# Fitting a helical minibinder to methionine sulfoxide reductase MsrA

The site on peptide methionine sulfoxide reductase MsrA posed a problem of mixed chemistry. Tyrosines, histidines and acidic residues lay side by side across short helices and loops, so a binder had to cover greasy surfaces while satisfying the polar groups among them. Every structure and binding outcome here came from computation, and none from measurement.

Target sequence: MKATFGAGCFWHVEDLLSKTKGVKSTRVGYTGGIVSDPTYEQVCTDTTGHAEAVEIEYDPDVVSYEDLLDIFWSNHDPTTKDRQGPDVGRQYRSAIFFHSDSQKESAAKSRDDLGQSGRHSSPIVTEIVQSGKFYPAEEYHQKYLKKKGY

Starting binder, 93 residues: SKEKLLKDYRMLVINLSGRIEPFLEKKNEKMIEFIKRKALANYPKFGKELFEKLFKIVKKFLKEHPNATEKQREKVIKRITKVMKKYEPRVLQ

Folding the sequences together gives this model.
Amino acid sequence: MKATFGAGCFWHVEDLLSKTKGVKSTRVGYTGGIVSDPTYEQVCTDTTGHAEAVEIEYDPDVVSYEDLLDIFWSNHDPTTKDRQGPDVGRQYRSAIFFHSDSQKESAAKSRDDLGQSGRHSSPIVTEIVQSGKFYPAEEYHQKYLKKKGY
Amino acid sequence: SKEKLLKDYRMLVINLSGRIEPFLEKKNEKMIEFIKRKALANYPKFGKELFEKLFKIVKKFLKEHPNATEKQREKVIKRITKVMKKYEPRVLQ
């Protein structure tokens, strides 16, 4: 099954998800914008509308989509609009790109539950949108942290 | 939030060095300048001294090595990473 998340710099998001039991493969890329076949240079202008995102293939018998959502929420700041840590811009936004109505429902419920939990003092700003075309990033970006020995 | 600032800085060390590396060719001077401007805009308090120093090293490298080898590019990335890591104690001041 596929899942797609944006939570800041996709190097770090891929590293987290690739180490998660039940995640079979990962790729980093650009999605949610209006430019076809974007380069990293174009996305970095912050004019393409794309998020940096990680698309995964996972085994639902080993890890549930709800478990993936828990990992997602626990490993970034979902309260900073168009920003993640040191990185400012729409390319670094918190976003869930759902592949099914079931994923949409689970994502929306988990965001509501998090917002009501009191864990964050600011509103949850994560965008929940239907997955569109996923543009794989340049090979340099794939498994970047692993290749660098982090 | 001293701990949060350190965490963000350590992530910045990784992210900035990695964003510079693919553009270490003379033809990419405009992208290097863009990366510098974005870093300065995001970290005006502590980053000006640091980023001016870092990008001075990068611009000198581009001028001196217009056809840099992979080994030369690796060496300058290691140098700028070391400068950033040495700066870490000043982030908390």
């Amino acid at each position: 099954m596929k899942a797609t998340f944006g939570a800041g710099c996709f190097w770090h998001v891929e590293d987290l998800l690739s180490k998660t039991k039940g995640v079979k493969s990962t790729r980093v890329g650009y999605t949610g914008g209006i430019v076809s076949d974007p380069t990293y240079e174009q996305v970095c202008t912050d004019t393409t509308g794309h998020a940096e995102a990680v698309e995964i293939e996972y085994d639902p018998d080993v890890v549930s989509y709800e478990d993936l959502l828990d990992i997602f929420w626990s490993n970034h700041d979902p309260t900073t609009k168009d920003r993640q840590g040191p990185d400012v811009g729409r390319q670094y936004r918190s976003a869930i790109f759902f592949h099914s109505d079931s994923q949409k429902e689970s994502a929306a419920k988990s965001r509501d539950d998090l917002g009501q939990s009191g864990r964050h003092s600011s509103p949850i700003v994560t965008e929940i949108v239907q997955s569109g075309k996923f543009y794989p990033a340049e090979e340099y970006h794939q498994k970047y942290l692993k290749k660098k020995g982090y | 939030s001293k701990e949060k600032l350190l965490k963000d800085y350590r992530m910045l060390v990784i992210n900035l060095s990695g964003r510079i590396e693919p553009f270490l060719e003379k033809k990419n001077e405009k992208m290097i300048e863009f990366i510098k401007r974005k870093a300065l805009a995001n970290y005006p308090k502590f980053g000006k001294e640091l980023f001016e120093k870092l990008f001075k090293i990068v611009k000198k490298f581009l001028k001196e090595h217009p056809n840099a080898t992979e080994k030369q590019r690796e060496k300058v990335i290691k140098r700028i990473t070391k400068v950033m890591k040495k700066y870490e104690p000043r982030v908390l001041q």

The binder's first helix made most of the contacts, running from the target's P86 loop past Y92 to Y140, while its second helix reached target E41, C44 and T45. Each mutant was built on and compared with the reference, meaning the best design so far, initially the starting binder.

## I14T/R19S/K38E

Applied to the reference, I14T/R19S/K38E was predicted to disfavor binding strongly. Binder I14 had rested on target Y150, R19 had paired with target D87 and hydrogen-bonded to Y40 and Y92, and K38 had hydrogen-bonded to target Q91. The mutant had no reliable placement on the target. Removing positive charge near D87 was a plausible cause, though no single change could be blamed.

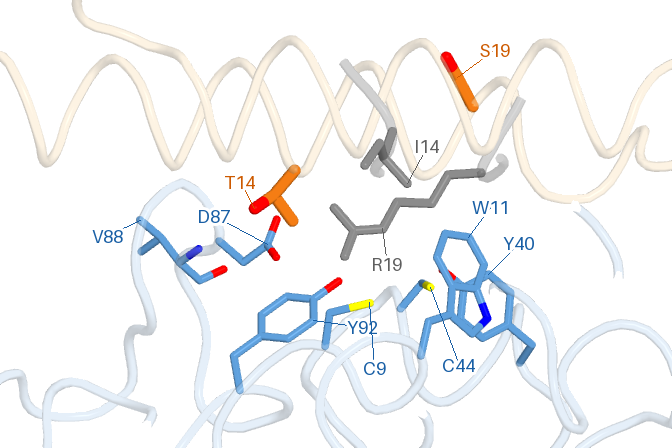
R19S and I14T, overlaid on the earlier pose near target Y40, D87 and Y92, with old side chains gray, new ones orange and target residues blue. In every panel, a dashed line is a polar contact in that particular model; the discussion ignores those that don't recur across predictions.

## G18L/N42Y/Y43D

Predicted binding, given G18L/N42Y/Y43D, dropped steeply. The backbone of binder G18 had hydrogen-bonded to target Y140, while N42 and Y43 had lain against target V88 and P86, respectively. No convincing complex emerged. Leucine may have crowded a spot where glycine let the helix approach closely, but aspartate was also an unlikely substitute for a ring against proline.

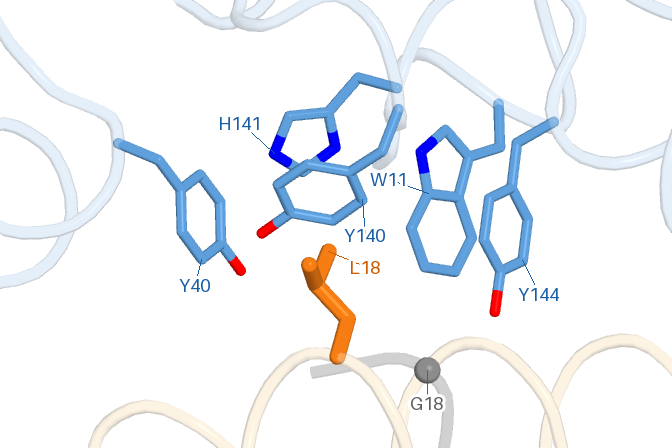
G18L near target W11, Y140, H141 and Y144.

## N15M

N15M produced much looser modelled binding than the reference. Binder N15 had touched target C9 and hydrogen-bonded to H12 and D87. Methionine still touched C9 and lay against D87, but both hydrogen bonds were gone. Since this was the only change, I inferred that the position needed a polar partner for that histidine and carboxylate.

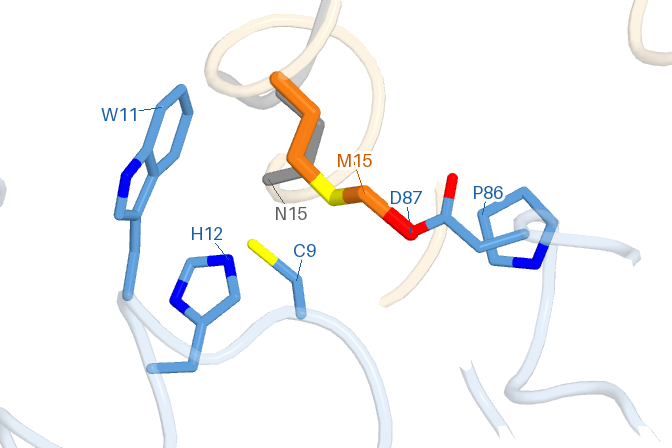
N15M among target C9, H12 and D87.

## K85E

By the model's reckoning, the K85E mutant was a weaker binder than the reference. Position 85, in the binder's fourth helix, made no persistent contact with the target as either residue. Binder K38 even gained a hydrogen bond to the backbone of target C44, so the contacts did not explain the decline.

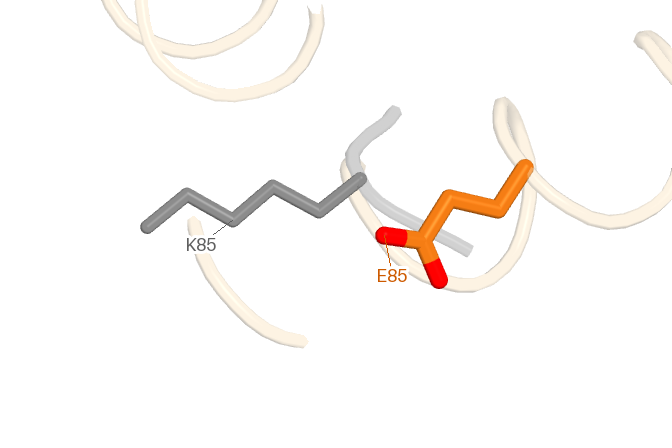
K85E, with the old binder overlaid on the new pose and no target residue close enough to draw.

## I14V/R19E/E21R

The I14V/R19E/E21R combination weighed heavily against predicted binding. Binder R19 and E21 had formed salt bridges with target D87 and K148, respectively, and E21 had also hydrogen-bonded to target Y140. In the old pose, the reversals would have set like charges together at both sites, while valine shortened the side chain facing target Y150. That could account for the absence of a credible new pose.

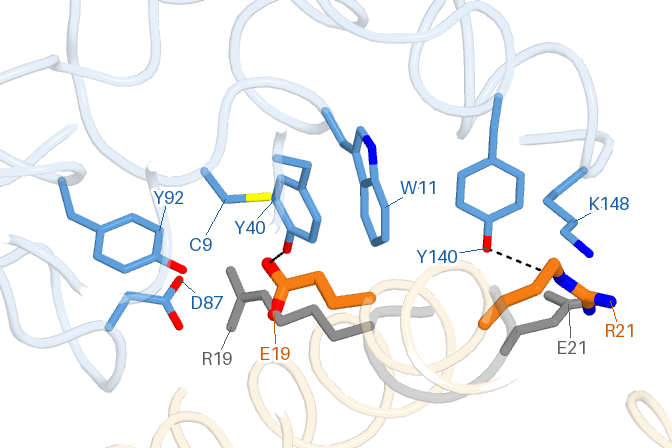
R19E and E21R near target D87, Y92, Y140 and K148.

## R19I/E21P/F23D

Computed binding fell sharply with R19I/E21P/F23D, and the binder could not be placed with confidence. Isoleucine could not supply the polar contacts of binder R19. Proline removed the salt bridging carboxylate of E21 and risked kinking the first helix. Aspartate put a negative charge where F23 had lain against target Y40 and E41. Any of these might have been enough.

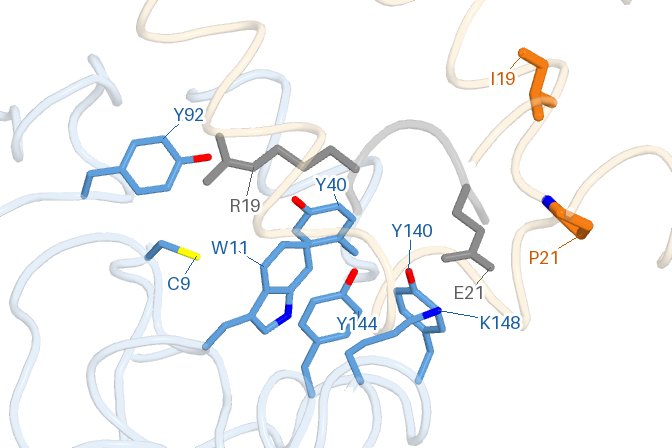
R19I and E21P, overlaid on the earlier pose near target Y40, Y92, Y140 and K148.

## P22Y

P22Y, compared with the reference, gave tighter predicted binding. Binder P22 had touched only target Y140. Tyrosine kept that contact, extended to Y40 and H141, and hydrogen-bonded to E138, while binder I77 newly met target Y150. The ring apparently filled an aromatic recess with a carboxylate at its edge, and removing a proline may also have steadied the helix. This mutant became the reference.

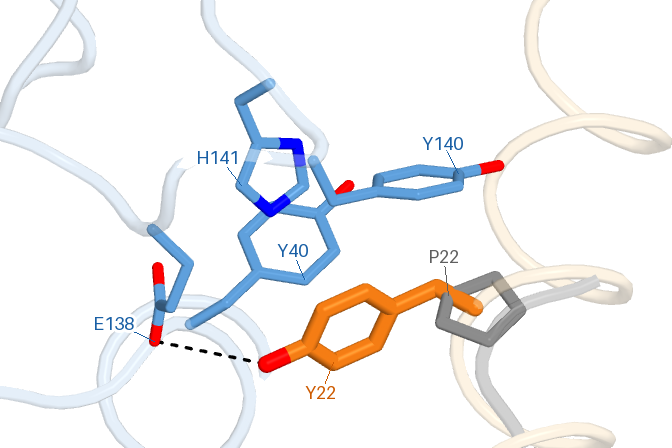
P22Y among target Y40, E138, Y140 and H141.

## Y22E/E25M/E70H

The model rated Y22E/E25M/E70H a far weaker binder than the reference. Binder E25 had made no lasting contact, and E70 had leaned on target G149. Glutamate at 22 gave up the ring that had met target Y40, Y140 and H141, and would have brought negative charge toward E138. No dependable pose remained. I suspected Y22E most, although it was not tested alone.

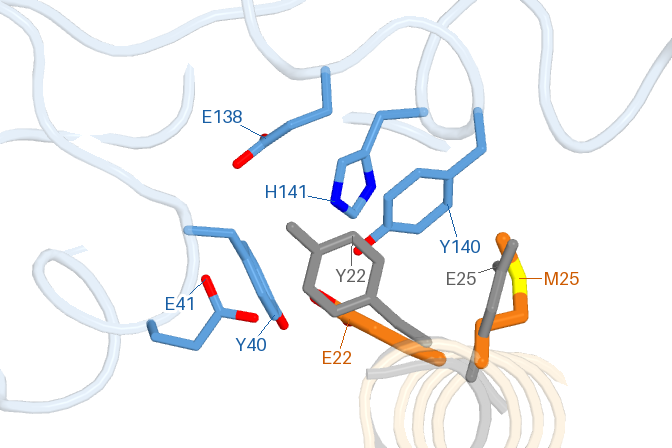
Y22E and E25M near target Y40, E138, Y140 and H141.

## F23Y

Applied to the reference, F23Y disfavored binding in the prediction. Tyrosine lay against target Y40 and E41 just as binder F23 had, so the contacts offered no clear explanation. The added hydroxyl found no hydrogen bond with the target and may have shed water without compensation.

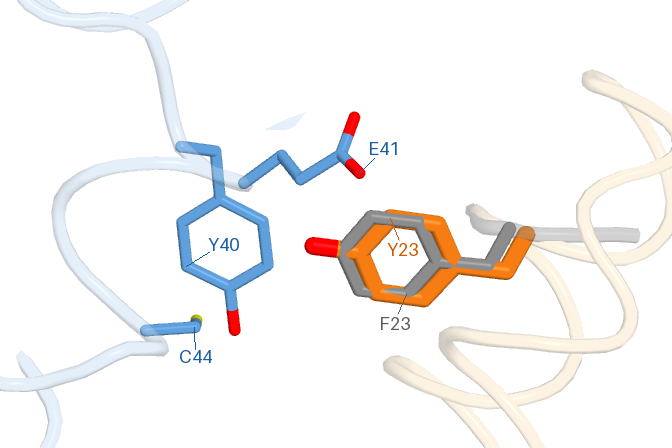
F23Y beside target Y40, E41 and C44.

## S1D/R19P/T81V

Expected binding, given S1D/R19P/T81V, dropped a long way, leaving no trustworthy model of the complex. Neither binder S1 nor T81 had been in regular contact with the target. R19P was the likeliest cause, since it removed the side chain that engaged target Y40, D87 and Y92 and put a proline inside the main binding helix.

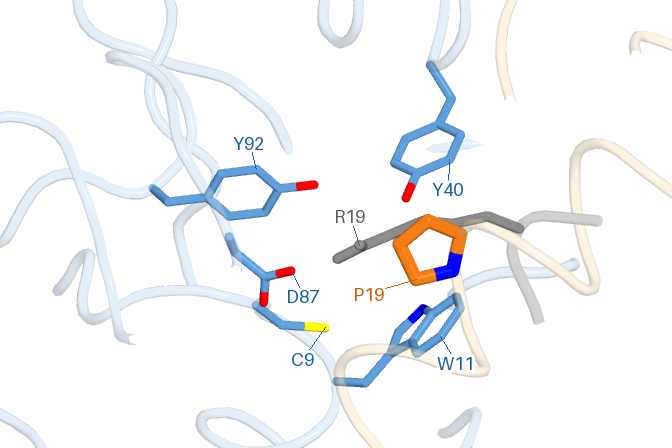
R19P near target Y40, D87 and Y92.

## F23H

F23H in the binder produced far looser computed binding than the reference. Histidine still touched target Y40 and E41. Nearby, binder K26 came against target E41, and binder M31 shifted from E41 to C44. These small rearrangements hardly accounted for so large a loss. Taken with F23Y, the result suggested that polar atoms were unwelcome at position 23.

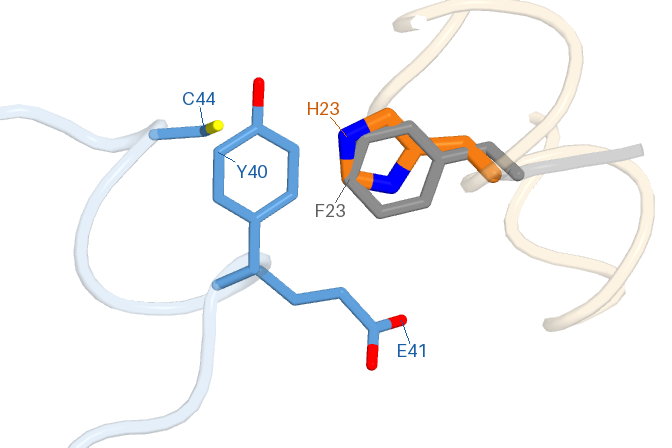
F23H beside target Y40, E41 and C44.

## A41P/K48G/K56S

By the model's reckoning, A41P/K48G/K56S was a stronger binder than the reference. None of these positions, in the binder's second and third helices, held a contact with the target before or after. Elsewhere, binder I14 gained target H12 and M31 gained target C44, while N42 lost its packing on target V88 and E70 left target G149. Binder R73 also no longer sat near the like charge of target K148.

The binder may have settled into a slightly different fit, but no one change could be credited. All three were carried forward with P22Y as the new reference.

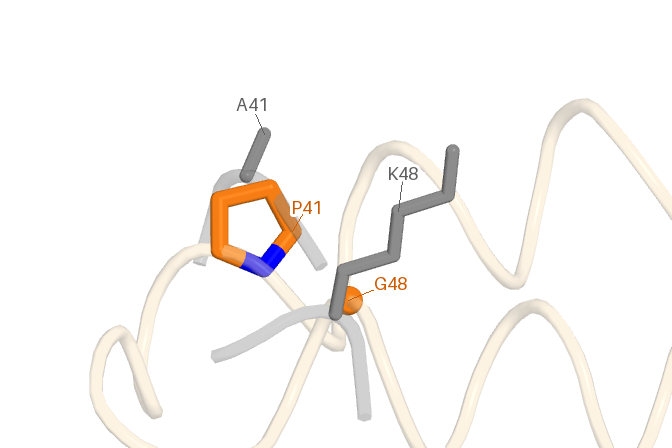
A41P and K48G, with no target residue close enough to draw.

## F23V

F23V was roughly neutral for predicted binding. Binder F23 had by then been touching target Y40, E41 and C44, whereas valine kept no consistent contact. Binder M31 picked up target Y40, F34 picked up C44, and K26 formed a salt bridge with E138. Against that, binder R19 lost its hold on target Y40, and K38 lost a hydrogen bond to the V88 backbone.

Neighbors seemed able to compensate for a smaller nonpolar residue. The ring thus looked dispensable, and polarity remained a plausible reason for the tyrosine and histidine results. The reference kept F23.

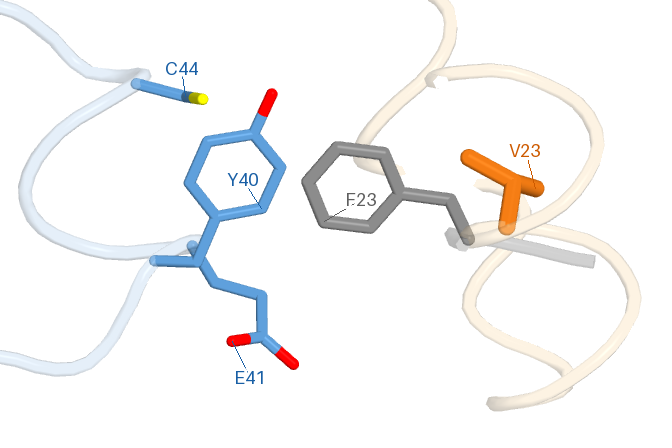
F23V near target Y40, E41 and C44.

## I14Y/R19T/K38Y

Modelled binding, given I14Y/R19T/K38Y, fell far below that of the reference. Binder Y14 kept target H12 and Y150 and added Y144 and L145. Binder T19 held on to target Y40 but lost Y92 and the D87 salt bridge. Binder Y38 gave up the V88 backbone and instead hydrogen-bonded to and lay against target D87 and Y92.

Binder F34 and R37 also gained contacts with target C44, yet the additions did not offset the cost. Perhaps a neutral hydroxyl could not replace arginine's charge at D87, though crowding by either new tyrosine was also possible.

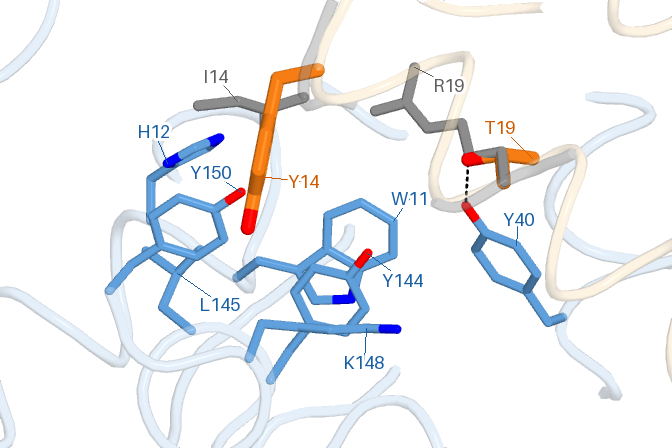
I14Y and R19T near target H12, Y40, Y144, L145 and Y150.

## N42S

N42S gave predicted binding about equivalent to that of the reference. Binder N42 had only grazed target P86 and V88, and serine brushed target R83 and V88 just as lightly. This edge position appeared to accept either small polar residue, and the reference stayed unchanged.

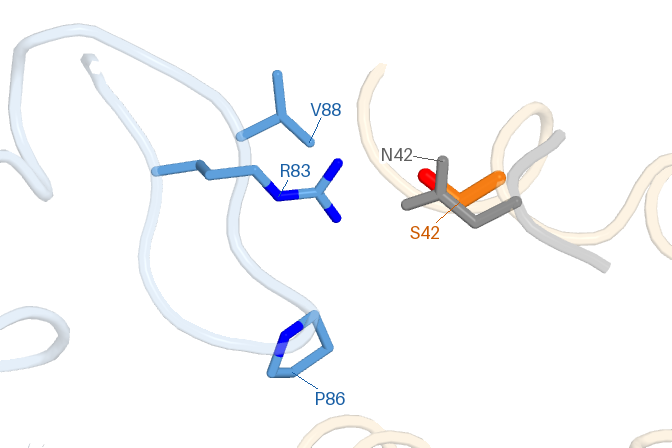
N42S near target R83, P86 and V88.

## The final design and what the target wanted

The best design was P22Y/A41P/K48G/K56S. It was predicted to bind far better than the starting binder, with a confidently modelled interface.

Final sequence: SKEKLLKDYRMLVINLSGRIEYFLEKKNEKMIEFIKRKALPNYPKFGGELFEKLFSIVKKFLKEHPNATEKQREKVIKRITKVMKKYEPRVLQ

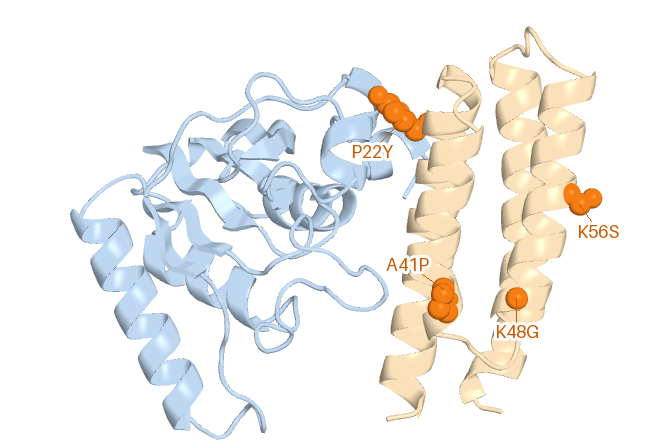
The final complex, with the target pale blue, the binder pale orange and side chains that differ from the start as orange spheres.

The predictions favored a first helix with closely matched polar groups: asparagine at binder position 15 for target H12 and D87, arginine at 19 for target D87, Y40 and Y92, and glutamate at 21 for target K148 and Y140. Tyrosine at 22 suited the recess formed by target Y40, E138, Y140 and H141, and glycine at 18 probably allowed a close approach. Of these, only positions 15 and 22 were tested singly. Every mutant lacking R19 fared far worse, but each carried other changes.

Around that core, the favored design kept nonpolar binder residues: M11 and L12 on target P86, I14 on target H12 and Y150, and M31 and F34 along the target's E41 to T45 stretch. Binder position 23 accepted phenylalanine or valine, and changes away from the interface mattered in both directions. The predictions argued against polar rings at 23 and methionine at 15 and, less directly, against reversed charges, bulk at 18 and prolines within the binding helix.